The target is a DUF1311 domain-containing protein from Dyella, possibly just one domain of the full protein. Its binding site is a largely helical surface with adjoining loops, and the binder is a nanobody.

Target sequence: MKTARLNTLLASLLLIGPAAAQVASYDCANAATSTERAICASPSLGRKDVMVTTYYDLLLHLKPATAGMAYREFDDRLRNEQRQFLATRNACGANTSCLEKSYDDRLAVLRKTVGRNAAVVFDRPTTP

Starting nanobody: QVQLVESGGGLVQAGGSLRLSCAASGNLDNLLAMGWYRQTPGSQRELVATIIAENGRFAGNTNYVDSVKGRFTISGDNAKNTVYLQMSSLKPEDTAVYYCNLNIALPDLYRSSEYWGQGTQVTVSS

Backbone model:
Amino acid sequence: MKTARLNTLLASLLLIGPAAAQVASYDCANAATSTERAICASPSLGRKDVMVTTYYDLLLHLKPATAGMAYREFDDRLRNEQRQFLATRNACGANTSCLEKSYDDRLAVLRKTVGRNAAVVFDRPTTP
Amino acid sequence: QVQLVESGGGLVQAGGSLRLSCAASGNLDNLLAMGWYRQTPGSQRELVATIIAENGRFAGNTNYVDSVKGRFTISGDNAKNTVYLQMSSLKPEDTAVYYCNLNIALPDLYRSSEYWGQGTQVTVSS
């Protein structure tokens, strides 16, 4: 009877199911740090990571035509704030509660920054 | 490109003290944080303490696992690129291999690299 071989093959197929890989702003199969792997293991953190990166990238592309030094100061501040977020985030290690707070705090800041800069993004109608 | 050298481990009686050191060398551009983890056989590495770097300098912002708060202190020496873990009131459950950890931002500012020391054994006897 070859019934045991068939059951073994079916069990093997069930074990080949998708890994617990989650969506993040980077390729989770190649996550390089313990913090990045922990983010990938949490659907909530992965979602928030994509949101943070999306807001950050949006703000990097807000470029007033003739802002001069004001735009450079904005860009420098944005990059410095993002670096500070990474430092705070990575100081959590793999602690999920610490990571959740870090991401929530960062999202609040980014959303506020987008709101303050909305006028730069939208054309204003000329006065008749 | 980054190397970490730990020192200061050893055998100590419960209630005693030890000071761990971790000297960092190599390219430390975009340093985010340094810290200490510990590991016992059969367990994952556990975060013990971290110190955040701001503009490449240790700024005093620190984080601790609850089990060591009030007993362990992490500090940094910017001139030596070295972090210390002062461990006081040691308990047998603090027995572990302690690893220094260092994180550096990648240019995209959403990914990072991490580096580990070789580990130093701390044994607390009752």

All structures here are computed models of the complex, and the binding outcomes are predicted from them rather than measured. Numbering is sequential along each chain, not by an antibody scheme. Each trial changes the parent sequence, the best design so far, and is compared with it.

## Trial 1: Ala33→Asp

What does Ala33→Asp in the binder's CDR1 do to predicted affinity?

Result: It falls. Ala33 only grazes target Ala87, and Asp33 does little more, brushing Ala87 and Asn90. Meanwhile, binder Asn103 loses its hydrogen bond and packing with target Asn90, and binder Ile52 loses contact with target Thr88. A larger, charged side chain here probably disturbs its neighbors.

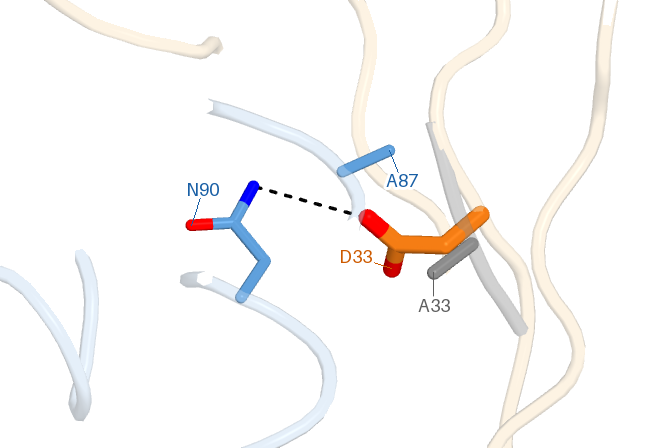
Ala33→Asp, with the old side chain in gray, the new one in orange, and target Ala87 and Asn90 in blue. Here and below, any dashes link polar atoms that lie close in one sampled model; the description keeps to bonds found in a majority of the models.

## Trial 2: Glu114→Thr

How does the binder fare with Glu114→Thr in CDR3?

Result: Predicted affinity falls. Glu114 forms a salt bridge with target Arg37, hydrogen-bonds to Ser34 and rests against Thr33. Threonine, short and neutral, merely skims Thr33. Binder Thr50 and Ile52 also lose contacts, though binder Asn30 gains one with target Arg83. Glutamate's reach and charge appear to suit this patch.

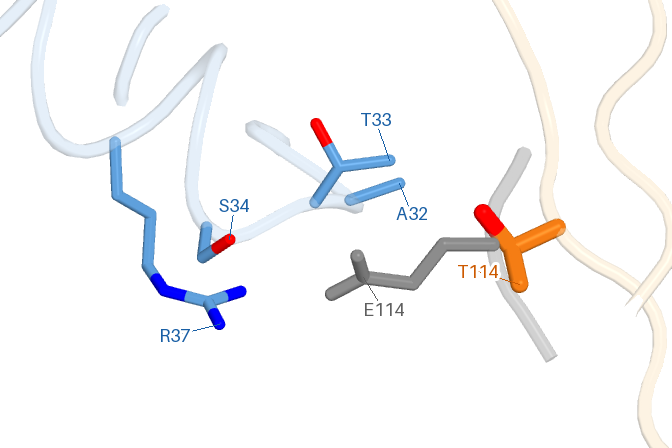
Glu114→Thr beside target Thr33, Ser34 and Arg37.

## Trial 3: Leu109→Met

What follows from Leu109→Met, an exchange of hydrophobic residues in CDR3?

Result: The change makes predicted affinity fall. Leu109 lies against target Tyr56, Arg79 and Gln82. Methionine trades Arg79 for Arg83 and keeps the backbone hydrogen bond to Gln82. Such similar contacts leave the loss unexplained, although leucine's branched shape may fit better.

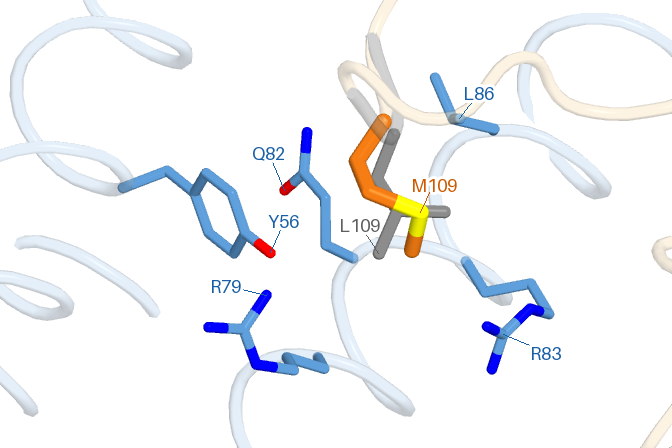
Leu109→Met among target Tyr56, Arg79, Gln82 and Arg83.

## Trial 4: Leu32→Ala

What happens when Leu32→Ala shortens a CDR1 side chain?

Result: Predicted affinity falls sharply. Leu32 spans Arg83, Leu86 and Ala87 on a target helix, whereas alanine reaches only Ala87. Binder Asn63, Ser112 and Glu114 lose hydrogen bonds too, suggesting that leucine's fit helps seat the wider interface.

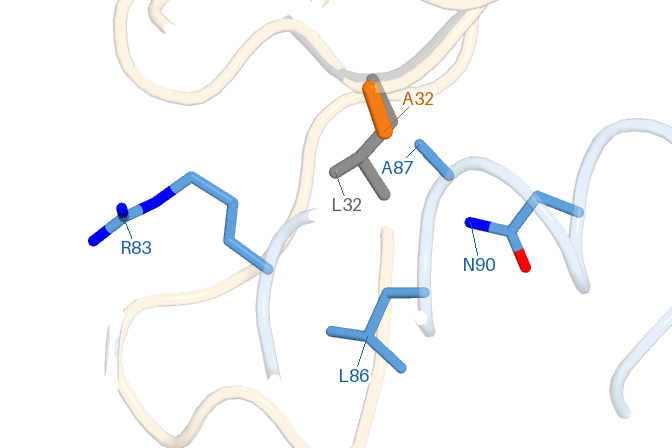
Leu32→Ala facing target Arg83, Leu86 and Ala87.

## Trial 5: Asn103→Thr

How does Asn103→Thr in CDR3 compare with the parent sequence?

Result: Predicted affinity falls. Asn103 both hydrogen-bonds to and nestles against target Asn90, which threonine scarcely reaches. Binder Thr50 also loses its hydrogen bond to the backbone of target Ala91. Polarity alone seems insufficient without the amide's length and geometry.

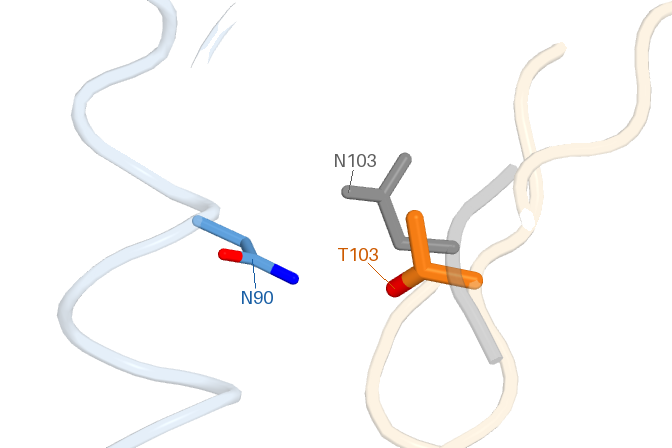
Asn103→Thr next to target Asn90.

## Trial 6: Leu106→Gly

What is the effect of Leu106→Gly, which removes a CDR3 side chain?

Result: Predicted affinity rises, and this design becomes the parent sequence. Neither residue contacts the target consistently, but other loop contacts shift. Binder Tyr110 gains a hydrogen bond to target Asp57, and binder Arg111 gains a salt bridge with target Glu36 and a hydrogen bond to the backbone of target Asn30. Binder Ser112 gives up its bonds to Glu36. Glycine's flexibility may let the loop settle more favorably.

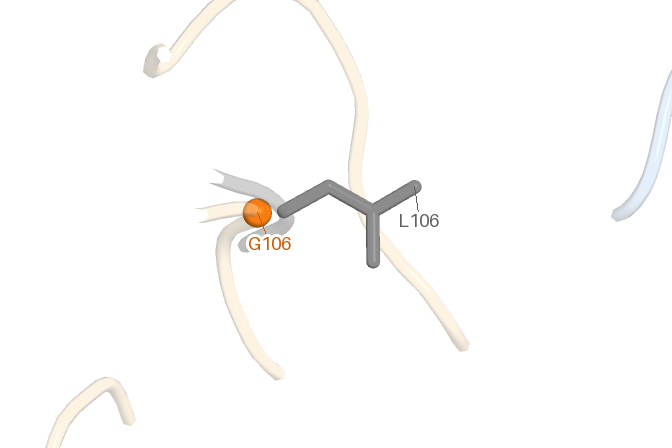
Leu106→Gly, with no target residue near enough to be drawn.

## Trial 7: Tyr110→Asn

With Gly106 in place, what does Tyr110→Asn in CDR3 do?

Result: Predicted affinity falls. Tyr110 lies along target Thr53, Tyr56 and Asp57 and hydrogen-bonds to Asp57. Asparagine instead bonds to target Ser25 and, through its backbone, Arg89, while binder Thr50 and Ile52 lose packing against target Ala91. The new polar contacts apparently cannot replace the ring's broad surface.

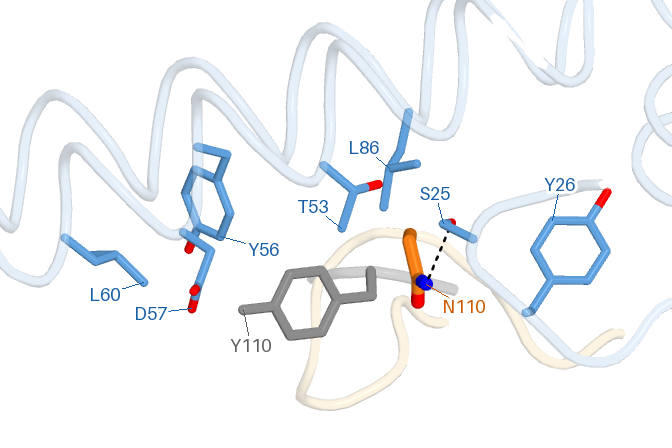
Tyr110→Asn with target Ser25, Thr53, Tyr56 and Asp57.

## Trial 8: Leu32→Tyr

How does the binder respond to an aromatic ring in CDR1, through Leu32→Tyr?

Result: Predicted affinity falls steeply. Leucine sits against target Leu86 and Ala87, but the tyrosine variant cannot be placed reliably, so its contacts are unknown. The ring may be too bulky for this helix face.

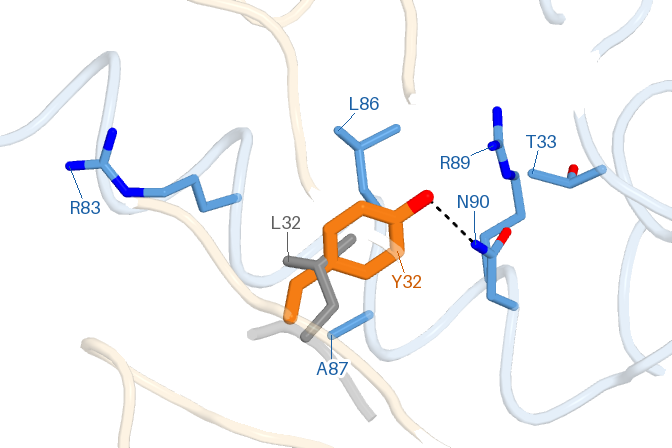
Leu32→Tyr with target Arg83, Leu86, Ala87 and Asn90.

## Trial 9: Ser112→Trp

What comes of Ser112→Trp in CDR3?

Result: There is a large fall in predicted affinity. Serine hydrogen-bonds to target Asn90, while tryptophan yields no trustworthy arrangement of the complex. Crowding is plausible, though there are no contacts to confirm it.

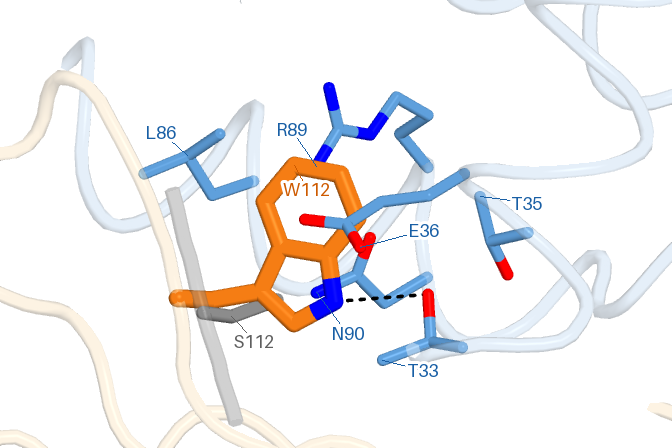
Ser112→Trp with target Thr33, Glu36, Arg89 and Asn90.

## Trial 10: Glu54→His

Where does Glu54→His in CDR2 leave predicted affinity?

Result: It stays about the same, and the change is not kept. Both side chains touch target Gln84, and histidine adds a hydrogen bond to it. That bond may be worth little more than the bonds to water it replaces.

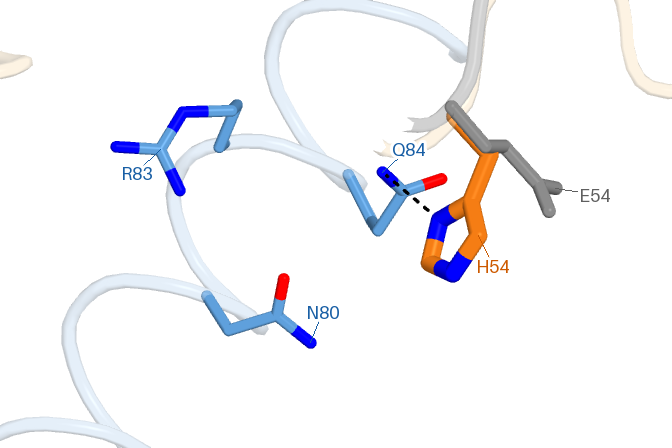
Glu54→His near target Asn80, Arg83 and Gln84.

## Trial 11: Ser112→Ala

What happens when Ser112→Ala removes a hydroxyl from CDR3?

Result: Predicted affinity is essentially unchanged, and the parent sequence keeps serine. Alanine loses the hydrogen bond to target Asn90 and only brushes Thr33, Glu36 and Asn90. Binder Asp108 gains a salt bridge with target Arg79, so serine's bond may be either dispensable or compensated.

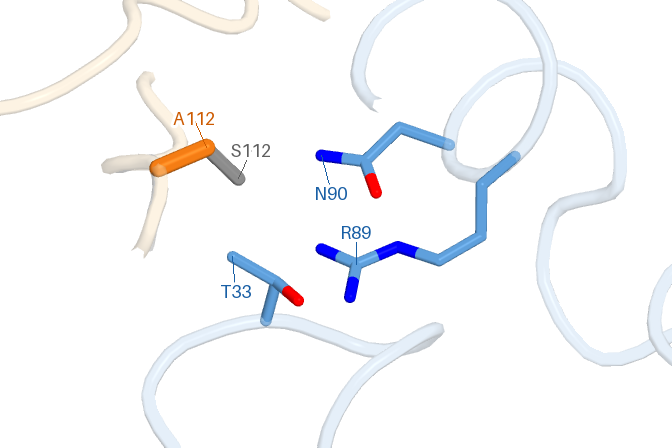
Ser112→Ala beside target Thr33, Arg89 and Asn90.

## Trial 12: Arg111→Lys

How does Arg111→Lys, which preserves a positive charge in CDR3, fare?

Result: Predicted affinity falls sharply. Like arginine, lysine leans on target Tyr26, hydrogen-bonds to the Asn30 backbone and pairs with Glu36. Binder Leu109 loses contact with target Arg83, while binder Ser112 regains bonds to Glu36. These shifts do not explain so large a loss, though arginine's flat guanidinium group may offer better geometry.

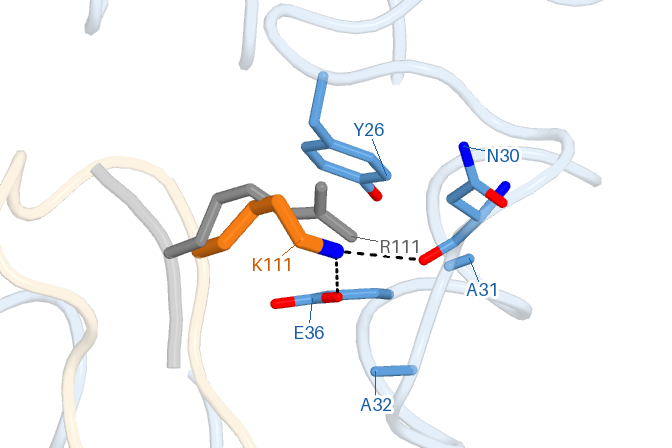
Arg111→Lys with target Tyr26, Asn30 and Glu36.

## Trial 13: Leu109→Ala

What does trimming a CDR3 side chain with Leu109→Ala do?

Result: Predicted affinity falls a long way. In the parent sequence, Leu109 fits against target Arg79, Arg83 and Leu86. Alanine retains the backbone hydrogen bond to target Gln82 but packs only against Tyr56. Gains at binder Tyr110, Arg111 and Ser112 seem unable to offset the lost nonpolar surface.

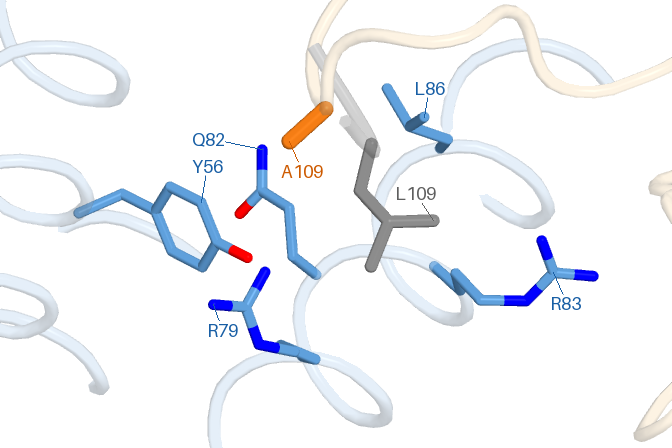
Leu109→Ala among target Tyr56, Arg79, Gln82, Arg83 and Leu86.

## Trial 14: Ser112→Asn

How does an amide in CDR3, from Ser112→Asn, affect predicted affinity?

Result: It falls steeply. Asparagine loses serine's hydrogen bond to target Asn90 and just grazes Leu86 and Arg89. Binder Leu109 loses contacts with target Gln82 and Leu86, and binder Arg111 with target Asn30, although binder Asp108 pairs with target Arg79. Alongside alanine and tryptophan, this suggests that position 112 must stay small.

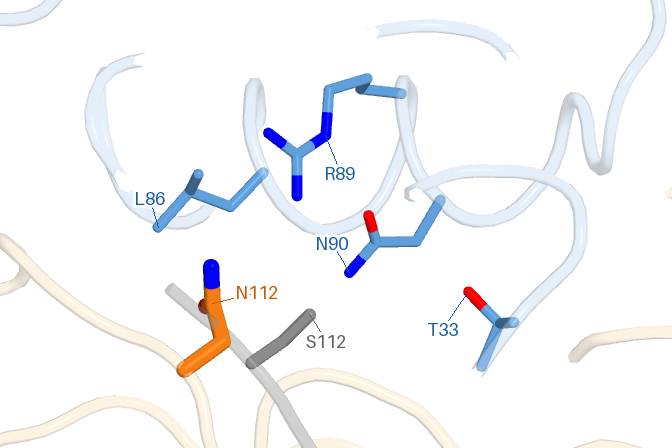
Ser112→Asn near target Leu86, Arg89 and Asn90.

## Trial 15: Leu32→Met

What follows from Leu32→Met, which puts an unbranched side chain in CDR1?

Result: Predicted affinity falls greatly. Both residues meet target Leu86 and Ala87, and the only contact lost is between binder Leu109 and target Leu86. That hardly accounts for the size of the fall, but all the changes at position 32 point to a preference for leucine's particular shape.

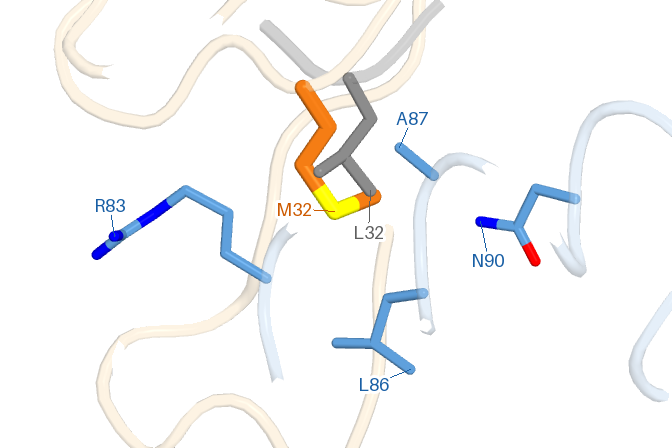
Leu32→Met facing target Arg83, Leu86 and Ala87.

## Trial 16: Ala33→Gly

What happens when Ala33→Gly removes a methyl group from CDR1?

Result: Predicted affinity rises, and the change is kept. Neither residue has a lasting contact with the target, so contacts give no explanation. Given the fall with aspartate, less bulk or more backbone freedom beside binder Leu32 may help.

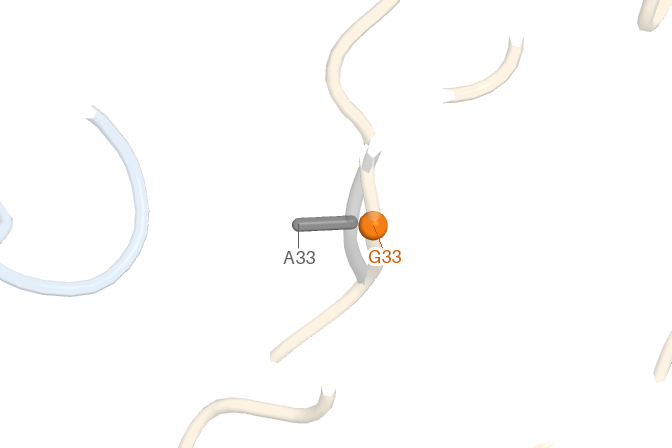
Ala33→Gly, with no target residue close enough to appear.

## The best design

The best design carries Leu106→Gly and Ala33→Gly. Its predicted affinity is higher than the starting nanobody's, and its interface is modeled with confidence.

Final sequence: QVQLVESGGGLVQAGGSLRLSCAASGNLDNLLGMGWYRQTPGSQRELVATIIAENGRFAGNTNYVDSVKGRFTISGDNAKNTVYLQMSSLKPEDTAVYYCNLNIAGPDLYRSSEYWGQGTQVTVSS

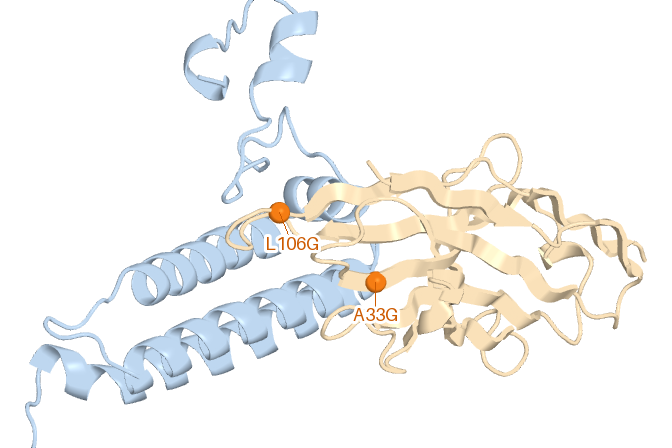
The final complex, with the target pale blue, the binder pale orange, and Ala33→Gly and Leu106→Gly marked by orange spheres.

The predictions favor leucine at binder positions 32 and 109, against the target's helical stretch from Arg79 to Ala87, and aromatic Tyr110 against target Thr53, Tyr56 and Asp57. They also favor long, charged side chains, with binder Arg111 meeting target Glu36 and binder Glu114 meeting target Arg37, and the amide of binder Asn103 at target Asn90. Binder Thr50, Ile52 and Asn63 gather around target Ala91, and binder Asp108 pairs with target Arg79, but these positions are untested.

Glycine is favored at binder positions 33 and 106, position 112 accepts serine or alanine, and position 54 tolerates glutamate or histidine. The predictions argue against aspartate at 33, larger residues at 112, and shortening the main contact side chains. Even conservative changes, methionine for Leu32 or Leu109 and lysine for Arg111, lower predicted affinity for this target.